Shaping a nanobody against a streptococcal DUF1934 protein

The starting design is a nanobody that sits against the beta strands and adjoining loops of its target, a DUF1934 family protein from an unclassified Streptococcus. All structures and binding outcomes here are computed predictions, and none comes from an assay.

Target sequence: MTSIPLKENLFREKMTAVRIVHAETGQLLGSANSMDFYPNTLSLFAIVDFFKIKPRTNYVLTVTVILPENGANLLYATRVNLEEEKINYRDEQGYGLANGSFDFQLSLNTKTDCLLLFSLIDEEGNELDTAYNYFKFI

Starting nanobody: EVQLVESGGGLVQAGGSLRLFCAASGFTISSSLMAWLRQAPGKRREWVALIMGFGKTDYADSVKDRFTISRDNAKNTVSLQMNSLKPEDTAIYFCARWQPFEPMLWGQGTQVTVSS

Folding the sequences together gives this model.
């Protein structure tokens, strides 16, 4: 019996988890969030766990906010380049586990559903992974 | 039709400077992630610099403090100022646009050759 072929890169250069917390308190951003007022701006801190990332390689990480009424807006983009010391359990080709973290701000004009989209792009410009993080603001 | 067109490449002596331009048509660059990448002979393409719609920039370590990416929203262009050029900067330079849910848009590239 022949199994379905897998994509060659299913087990490399992925985001295992994205955790988004309030920068001031460290509490996780909930799937449902009651806000004191609108308009409002949240200071957030993202922690991204990378699976099988290569050292000394210039990845690009992006964060995009998608709101039903406002479409997609890029919030953050940065280079991700880690030295070998920051990458644990490296295989023979140097791929291993790591995390990164950064602050960003999210501005909300009114109650809304919200998608925070994280994209990982390799140094050749190829999109490697996308993480979908959904929230409701009440 | 969306399009990116690079210009400004050429031959320059080591230690010299060159300015690349990328003209965008069919979309507004102020809303997109814009970048320069390069590909040297026999090498993989590599990211060089990026600029976001609100002006934040980032650079590969190999070009930091020598290259400056900038944007002219009125002309809908992105540029790359390259100073203190080295032979290792010799490559085809590509302008690129990234947006979620779409393939990356590429220009045709412009050749930069740095002679010793």
């Amino acid at each position: 019996m022949t199994s379905i072929p897998l994509k060659e890169n299913l087990f490399r250069e992925k985001m295992t988890a994205v955790r988004i917390v309030h920068a001031e308190t460290g509490q996780l951003l909930g799937s449902a969030n009651s806000m004191d007022f609108y308009p409002n701006t949240l200071s957030l801190f993202a922690i991204v766990d990378f699976f099988k990332i290569k050292p000394r390689t210039n990845y690009v990480l992006t964060v995009t906010v998608i709101l039903p009424e406002n479409g997609a807006n890029l919030l953050y983009a940065t280079r991700v380049n880690l030295e070998e010391e920051k990458i644990n359990y490296r295989d023979e080709q140097g791929y291993g586990l790591a995390n990164g973290s950064f602050d960003f701000q999210l501005s909300l004009n009114t109650k809304t559903d919200c998608l925070l989209l994280f994209s990982l792009i390799d140094e050749e410009g190829n999109e490697l992974d996308t993480a979908y993080n959904y929230f409701k603001f009440i | 039709e969306v399009q990116l067109v690079e210009s400004g490449g050429g031959l320059v002596q080591a230690g010299g400077s060159l300015r690349l331009f990328c003209a965008a048509s069919g979309f507004t660059i102020s809303s997109s992630l814009m970048a320069w990448l390069r590909q040297a002979p026999g090498k993989r393409r590599e990211w060089v610099a990026l600029i976001m719609g609100f002006g934040k920039t980032d650079y590969a370590d190999s070009v930091k403090d020598r290259f400056t990416i900038s944007r002219d929203n009125a002309k809908n262009t992105v540029s790359l100022q390259m100073n203190s050029l080295k032979p290792e900067d010799t490559a085809i330079y590509f302008c690129a646009r990234w947006q979620p849910f779409e393939p990356m848009l590429w220009g045709q590239g412009t050749q930069v050759t740095v002679s010793s």

Numbering is sequential along each chain and follows no antibody scheme. The binder's CDR1 and CDR2 cover the target strand from Leu74 to Arg79, with Leu33 and Met52 supplying nonpolar contact and Lys56, Asp58 and Tyr59 supplying hydrogen bonds. In CDR3, Trp98 lies across target Thr62, Ser119 and Ile121, while Phe101 meets target Ile66, Leu117 and Tyr132. The framework also takes part: Arg44, Arg45, Trp47 and Trp106 hold the target loop from Glu123 to Gly125, and Asp61 forms a salt bridge with target Arg79.

Each variant is built on the current lead, the best design so far, and compared with it.

1. Aspartate 58 to leucine and tyrosine 59 to isoleucine on the binder: predicted binding is about level with the starting design, which stays the lead. In CDR2, Asp58 hydrogen bonds to target Thr78 and the backbone of Arg79, whereas Leu58 simply rests against Thr78. Nonpolar contact may make up for the lost bonds. Position 59 bonds to target Arg79 through its backbone, so that link survives the change of side chain.

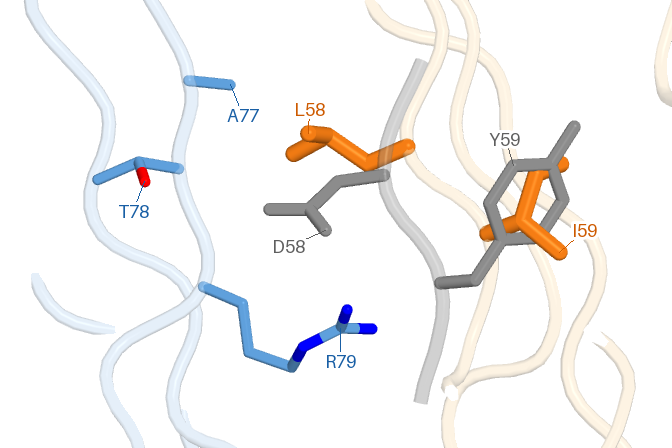
Aspartate 58 to leucine and tyrosine 59 to isoleucine near target Ala77, Thr78 and Arg79, with old side chains gray, new ones orange and target residues blue. Throughout, dashed lines are the polar contacts of just the one model drawn; a bond that most other predictions lack is treated as absent in the text.

2. Should aspartate 58 go to glutamate and proline 100 to serine, recognition of the target is predicted to deteriorate sharply. Before the swaps, Asp58 bonds to the target strand and Pro100, in CDR3, only grazes target Thr64, Ala72 and Leu117. Afterward the binder has no reliable placement, so its contacts cannot be read. A longer acid may fit poorly, or CDR3 may loosen without proline's ring, but the pair does not separate these possibilities.

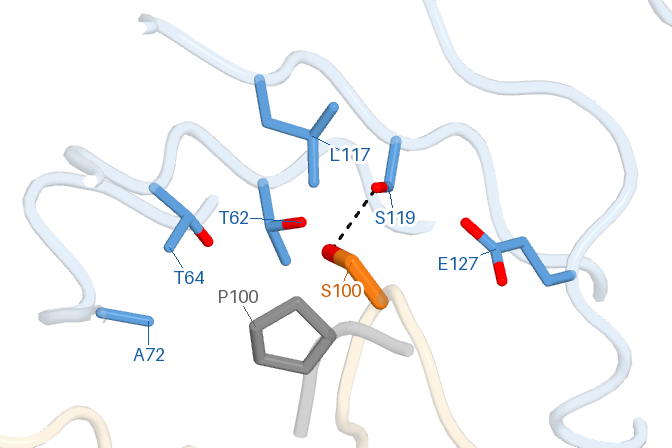
Proline 100 to serine, with target residues including Thr64, Ala72 and Leu117.

3. Leucine 33 to phenylalanine seems to diminish predicted affinity. The ring keeps this CDR1 position's contacts with target Leu74 and Ala77 and also reaches Val60 and Thr62, but binder Asp58 loses its hydrogen bond to target Thr78. The extra bulk may disturb how neighboring residues sit. Touching more of the target does not guarantee a better fit.

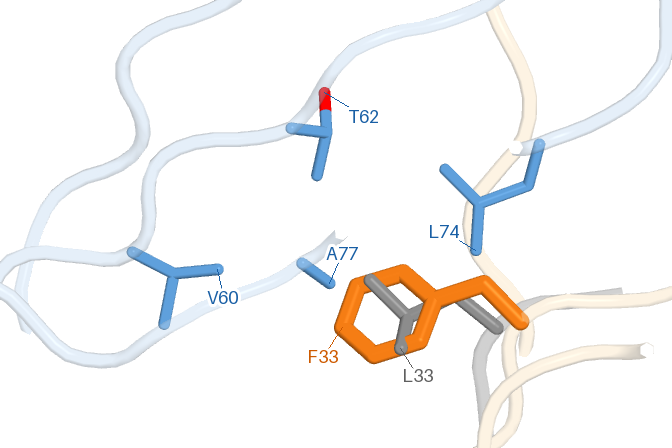
Leucine 33 to phenylalanine among target Val60, Thr62, Leu74 and Ala77.

4. Phenylalanine 54 to leucine and tryptophan 98 to histidine on the binder: computed binding is far below the current lead. Phe54, in CDR2, only brushes target Leu74, while Trp98 covers a broad patch and hydrogen bonds to target Glu127. The variant yields no trustworthy bound structure. Replacing the large indole with histidine's smaller, more polar ring is the likelier cause, although neither swap is tested alone.

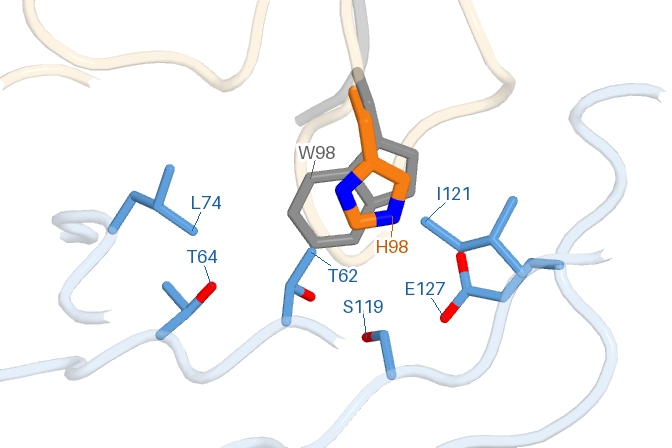
Tryptophan 98 to histidine, with target residues including Thr62, Ser119, Ile121 and Glu127.

5. Should phenylalanine 54 go to tryptophan and phenylalanine 101 to valine, modelled recognition deteriorates greatly. Trp54 spreads over target Leu74, Leu75 and Tyr76, while binder Leu33 and Met52 both lose touch with that same Leu74. In CDR3, the short Val101 makes no lasting contact where phenylalanine reaches target Ile66, Leu117 and Tyr132. Either crowding near CDR2 or the vacated hydrophobic patch could account for the drop.

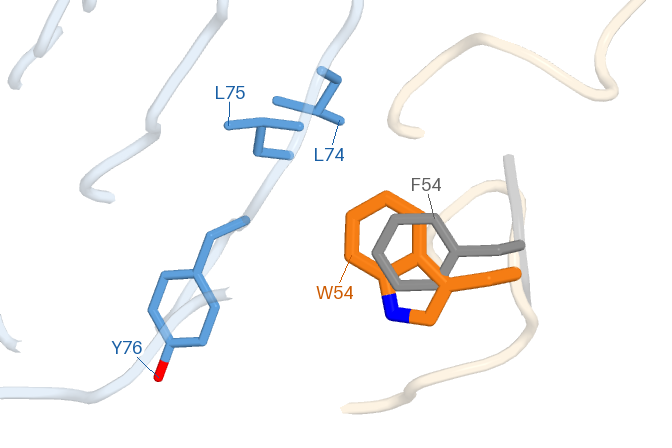
Phenylalanine 54 to tryptophan beside target Leu74, Leu75 and Tyr76.

6. Lysine 56 to isoleucine seems to leave predicted affinity about intact, and the swap is not kept. Lys56, in CDR2, lies against target Tyr76 and hydrogen bonds to the backbone of Ala77, whereas isoleucine only skims Leu75 and Ala77. Target Leu74 also trades its contact with binder Leu33 for one with Trp98. The lysine's interactions appear dispensable in this setting.

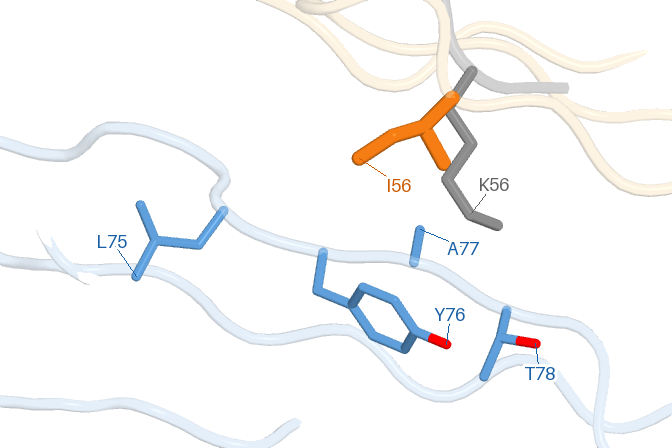
Lysine 56 to isoleucine along target Leu75, Tyr76, Ala77 and Thr78.

7. Phenylalanine 54 to asparagine on the binder: predicted binding is up, and this variant becomes the current lead. Phenylalanine hardly reaches target Leu74, and asparagine has no persistent partner. Elsewhere, binder Trp47 gains contact with target Gly125, and binder Pro100 with target Thr64. A small polar residue plausibly suits this rim position better than a poorly buried ring, and may let the rest of the binder settle more closely.

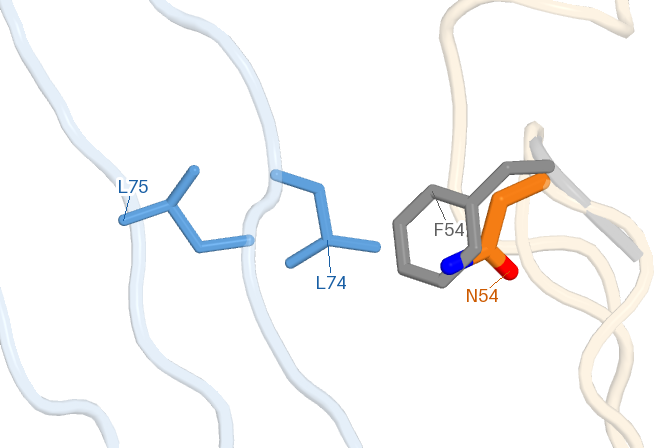
Phenylalanine 54 to asparagine near target Leu74 and Leu75.

8. Should tryptophan 98 go to leucine and proline 100 to phenylalanine, recognition is expected to deteriorate severely. In the lead, Trp98 spans target Thr62, Ser119 and Ile121, and Pro100 sits on target Thr64. No dependable arrangement emerges for the variant. Leucine cannot reproduce the indole's flat face or its hydrogen bond to target Glu127, and phenylalanine adds bulk while removing proline's restraint on the loop. Either swap could be responsible.

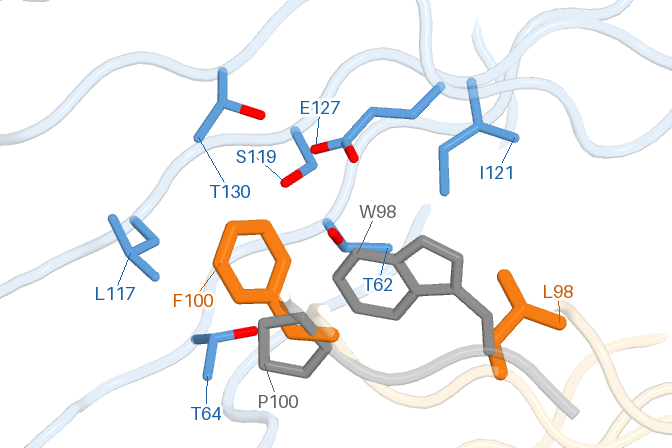
Tryptophan 98 to leucine and proline 100 to phenylalanine, with target residues including Thr62, Thr64, Ser119, Ile121 and Glu127.

9. Leucine 33 to phenylalanine, now alongside Asn54, again seems to diminish computed affinity. This time the ring touches target Val60 and Leu74 and gives up leucine's contact with Ala77. The contacts differ from those of variant 3 but the outcome repeats, suggesting that this site accommodates a branched aliphatic side chain better than a larger, rigid ring.

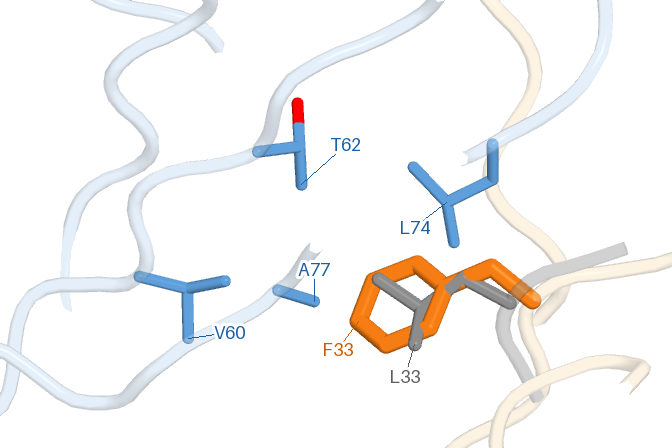
Leucine 33 to phenylalanine, shown with target Val60, Thr62, Leu74 and Ala77.

10. Leucine 50 to tyrosine and glutamate 102 to arginine on the binder: modelled binding is up, and both swaps enter the current lead. In CDR2, Leu50 touches only target Val60. Tyrosine also lies against target Ala77 and Thr78 and hydrogen bonds to their backbone, although binder Asp58 loses its bond to the backbone of target Arg79. In CDR3, Glu102 has no regular partner, while arginine just reaches target Glu127. The gain could come from the added strand contacts, from a positive charge near an acidic loop, or from both.

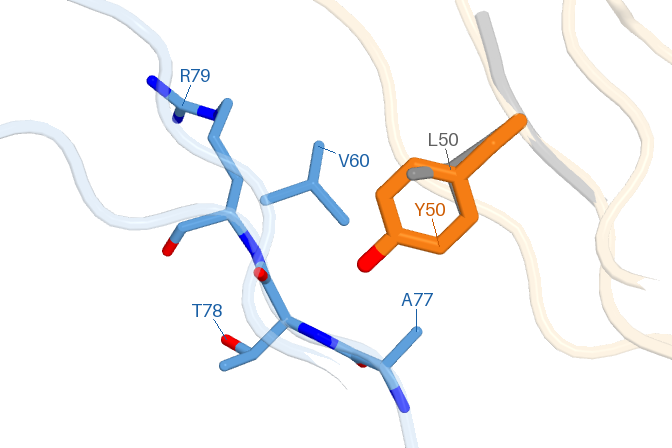
Leucine 50 to tyrosine beside target Val60, Ala77, Thr78 and Arg79.

11. Should tyrosine 50 go to threonine and methionine 52 to alanine, predicted recognition deteriorates steeply. In the lead, these CDR2 residues together cover target Val60 and the strand from Leu74 to Thr78. With both shortened, the binder cannot be placed with confidence. Losing methionine's long, flexible nonpolar chain is a plausible cause, but its effect cannot be separated from that of Thr50.

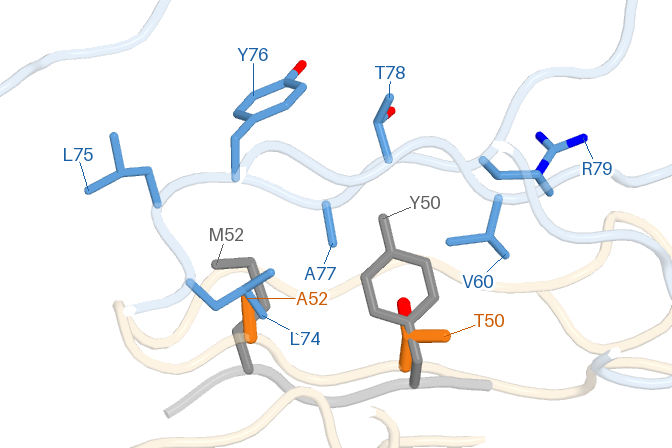
Tyrosine 50 to threonine and methionine 52 to alanine, with target Val60 and Leu74 through Arg79.

12. Serine 31 to threonine seems to leave modelled affinity essentially intact, so the lead keeps serine. Neither side chain at this CDR1 position stays in contact with the target, and the added methyl group presumably has nothing to engage or obstruct.

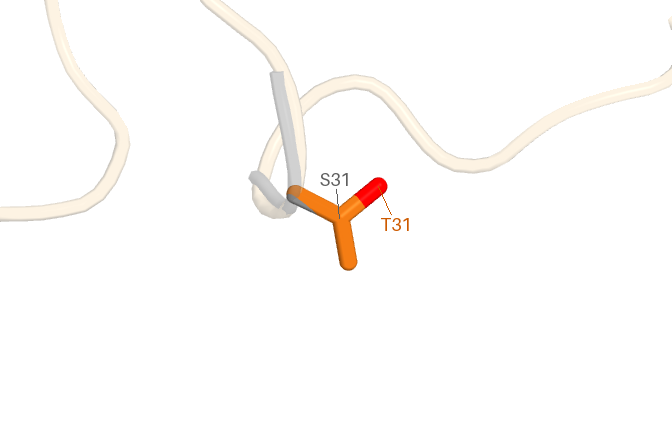
Serine 31 to threonine, with no target residue near enough to be drawn.

13. Tyrosine 50 to leucine and arginine 102 to lysine on the binder: predicted binding is down against the current lead. Leu50 touches target Val60 and Ala77 but lacks tyrosine's hydrogen bonds, and Lys102 loses arginine's light contact with target Glu127. Binder Leu33 and Asp58 recover earlier strand contacts, evidently without making up the difference. Since lysine is also cationic, positive charge at 102 alone appears insufficient to preserve the lead's advantage.

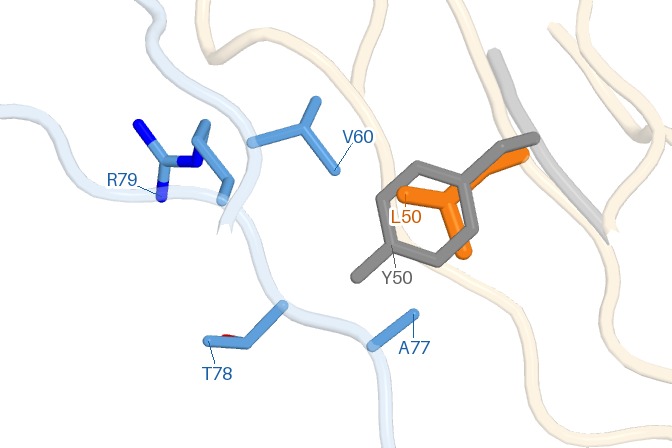
Tyrosine 50 to leucine near target Val60, Ala77, Thr78 and Arg79.

14. Should tyrosine 50 go to asparagine and phenylalanine 101 to leucine, recognition is predicted to improve, and this variant becomes the current lead. Asn50 gives up tyrosine's strand contacts and only grazes target Val60. Leu101 keeps target Leu117 but leaves Ile66 and Tyr132. These local losses do not explain the gain. Changes elsewhere may contribute: binder Leu33 regains target Ala77, binder Asp58 settles against target Arg79, and binder Glu46 no longer lies near the like charge of target Glu123. Neither swap can be credited alone.

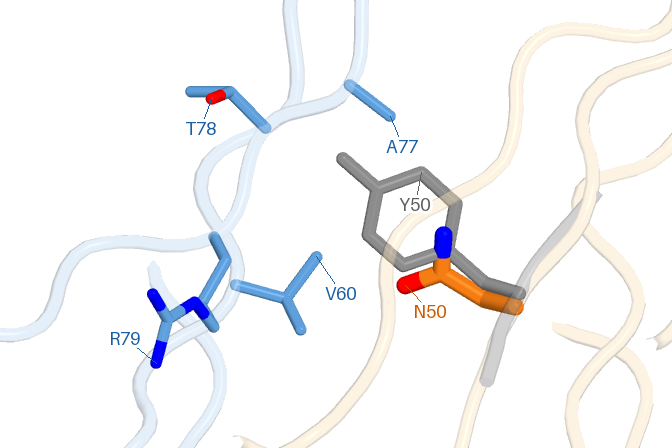
Tyrosine 50 to asparagine, with target Val60, Ala77, Thr78 and Arg79.

15. Leucine 101 to proline seems to diminish predicted affinity greatly. Proline retains the contact with target Leu117 and even adds Ile66. However, binder Trp98 loses its hydrogen bond to target Glu127 and its contact with target Ser119, which binder Pro100 now touches. Consecutive prolines probably force CDR3 into a shape that unseats the tryptophan, so a swap can look harmless locally and still cost its neighbors.

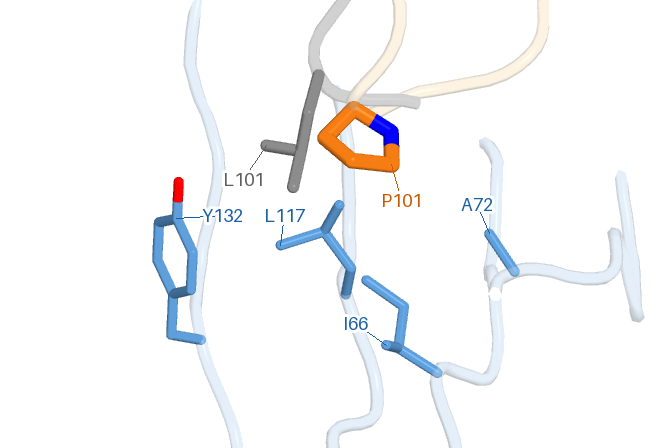
Leucine 101 to proline among target Ile66, Ala72, Leu117 and Tyr132.

The best design overall is variant 14, which differs from the start by leucine 50 to asparagine, phenylalanine 54 to asparagine, phenylalanine 101 to leucine and glutamate 102 to arginine. It is predicted to bind far better than the starting design, and its interface is modelled with confidence.

Final nanobody: EVQLVESGGGLVQAGGSLRLFCAASGFTISSSLMAWLRQAPGKRREWVANIMGNGKTDYADSVKDRFTISRDNAKNTVSLQMNSLKPEDTAIYFCARWQPLRPMLWGQGTQVTVSS

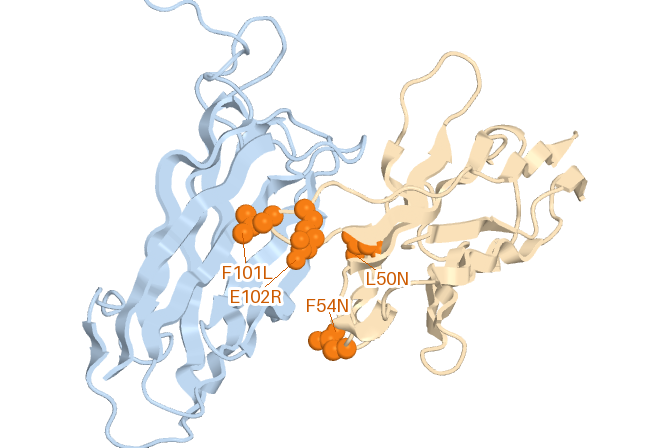
The whole final complex, with the target pale blue, the binder pale orange and the side chains that differ from the start as orange spheres.

Against this target, the predictions favor a CDR3 that keeps Trp98 spread over target Thr62, Ser119 and Ile121 and bonded to Glu127. Beside it they favor Pro100 on target Thr64 and a hydrophobic residue such as leucine at 101, which reaches target Leu117 without restricting the backbone. Along the target strand from Leu74 to Arg79, the favored binder offers aliphatic Leu33 and flexible, nonpolar Met52, with more latitude at 56 and 59. Small, polar asparagine is favored at binder position 54, while Asn50 and Arg102 are supported only as parts of paired swaps.

The framework carries much of the remaining interface, through salt bridges from Arg44 to target Glu124 and from Asp61 to target Arg79, and through Trp47 and Trp106 against the target's acidic loop. No variant changes these residues, so their value is inferred from contacts alone.

The predictions disfavor phenylalanine at binder position 33 and proline at 101. They also disfavor every tested pair that replaces Trp98, Pro100 or Met52, or shortens 101 to valine. Overall, they favor side chains that leave their neighbors well seated over those that merely touch more of the target.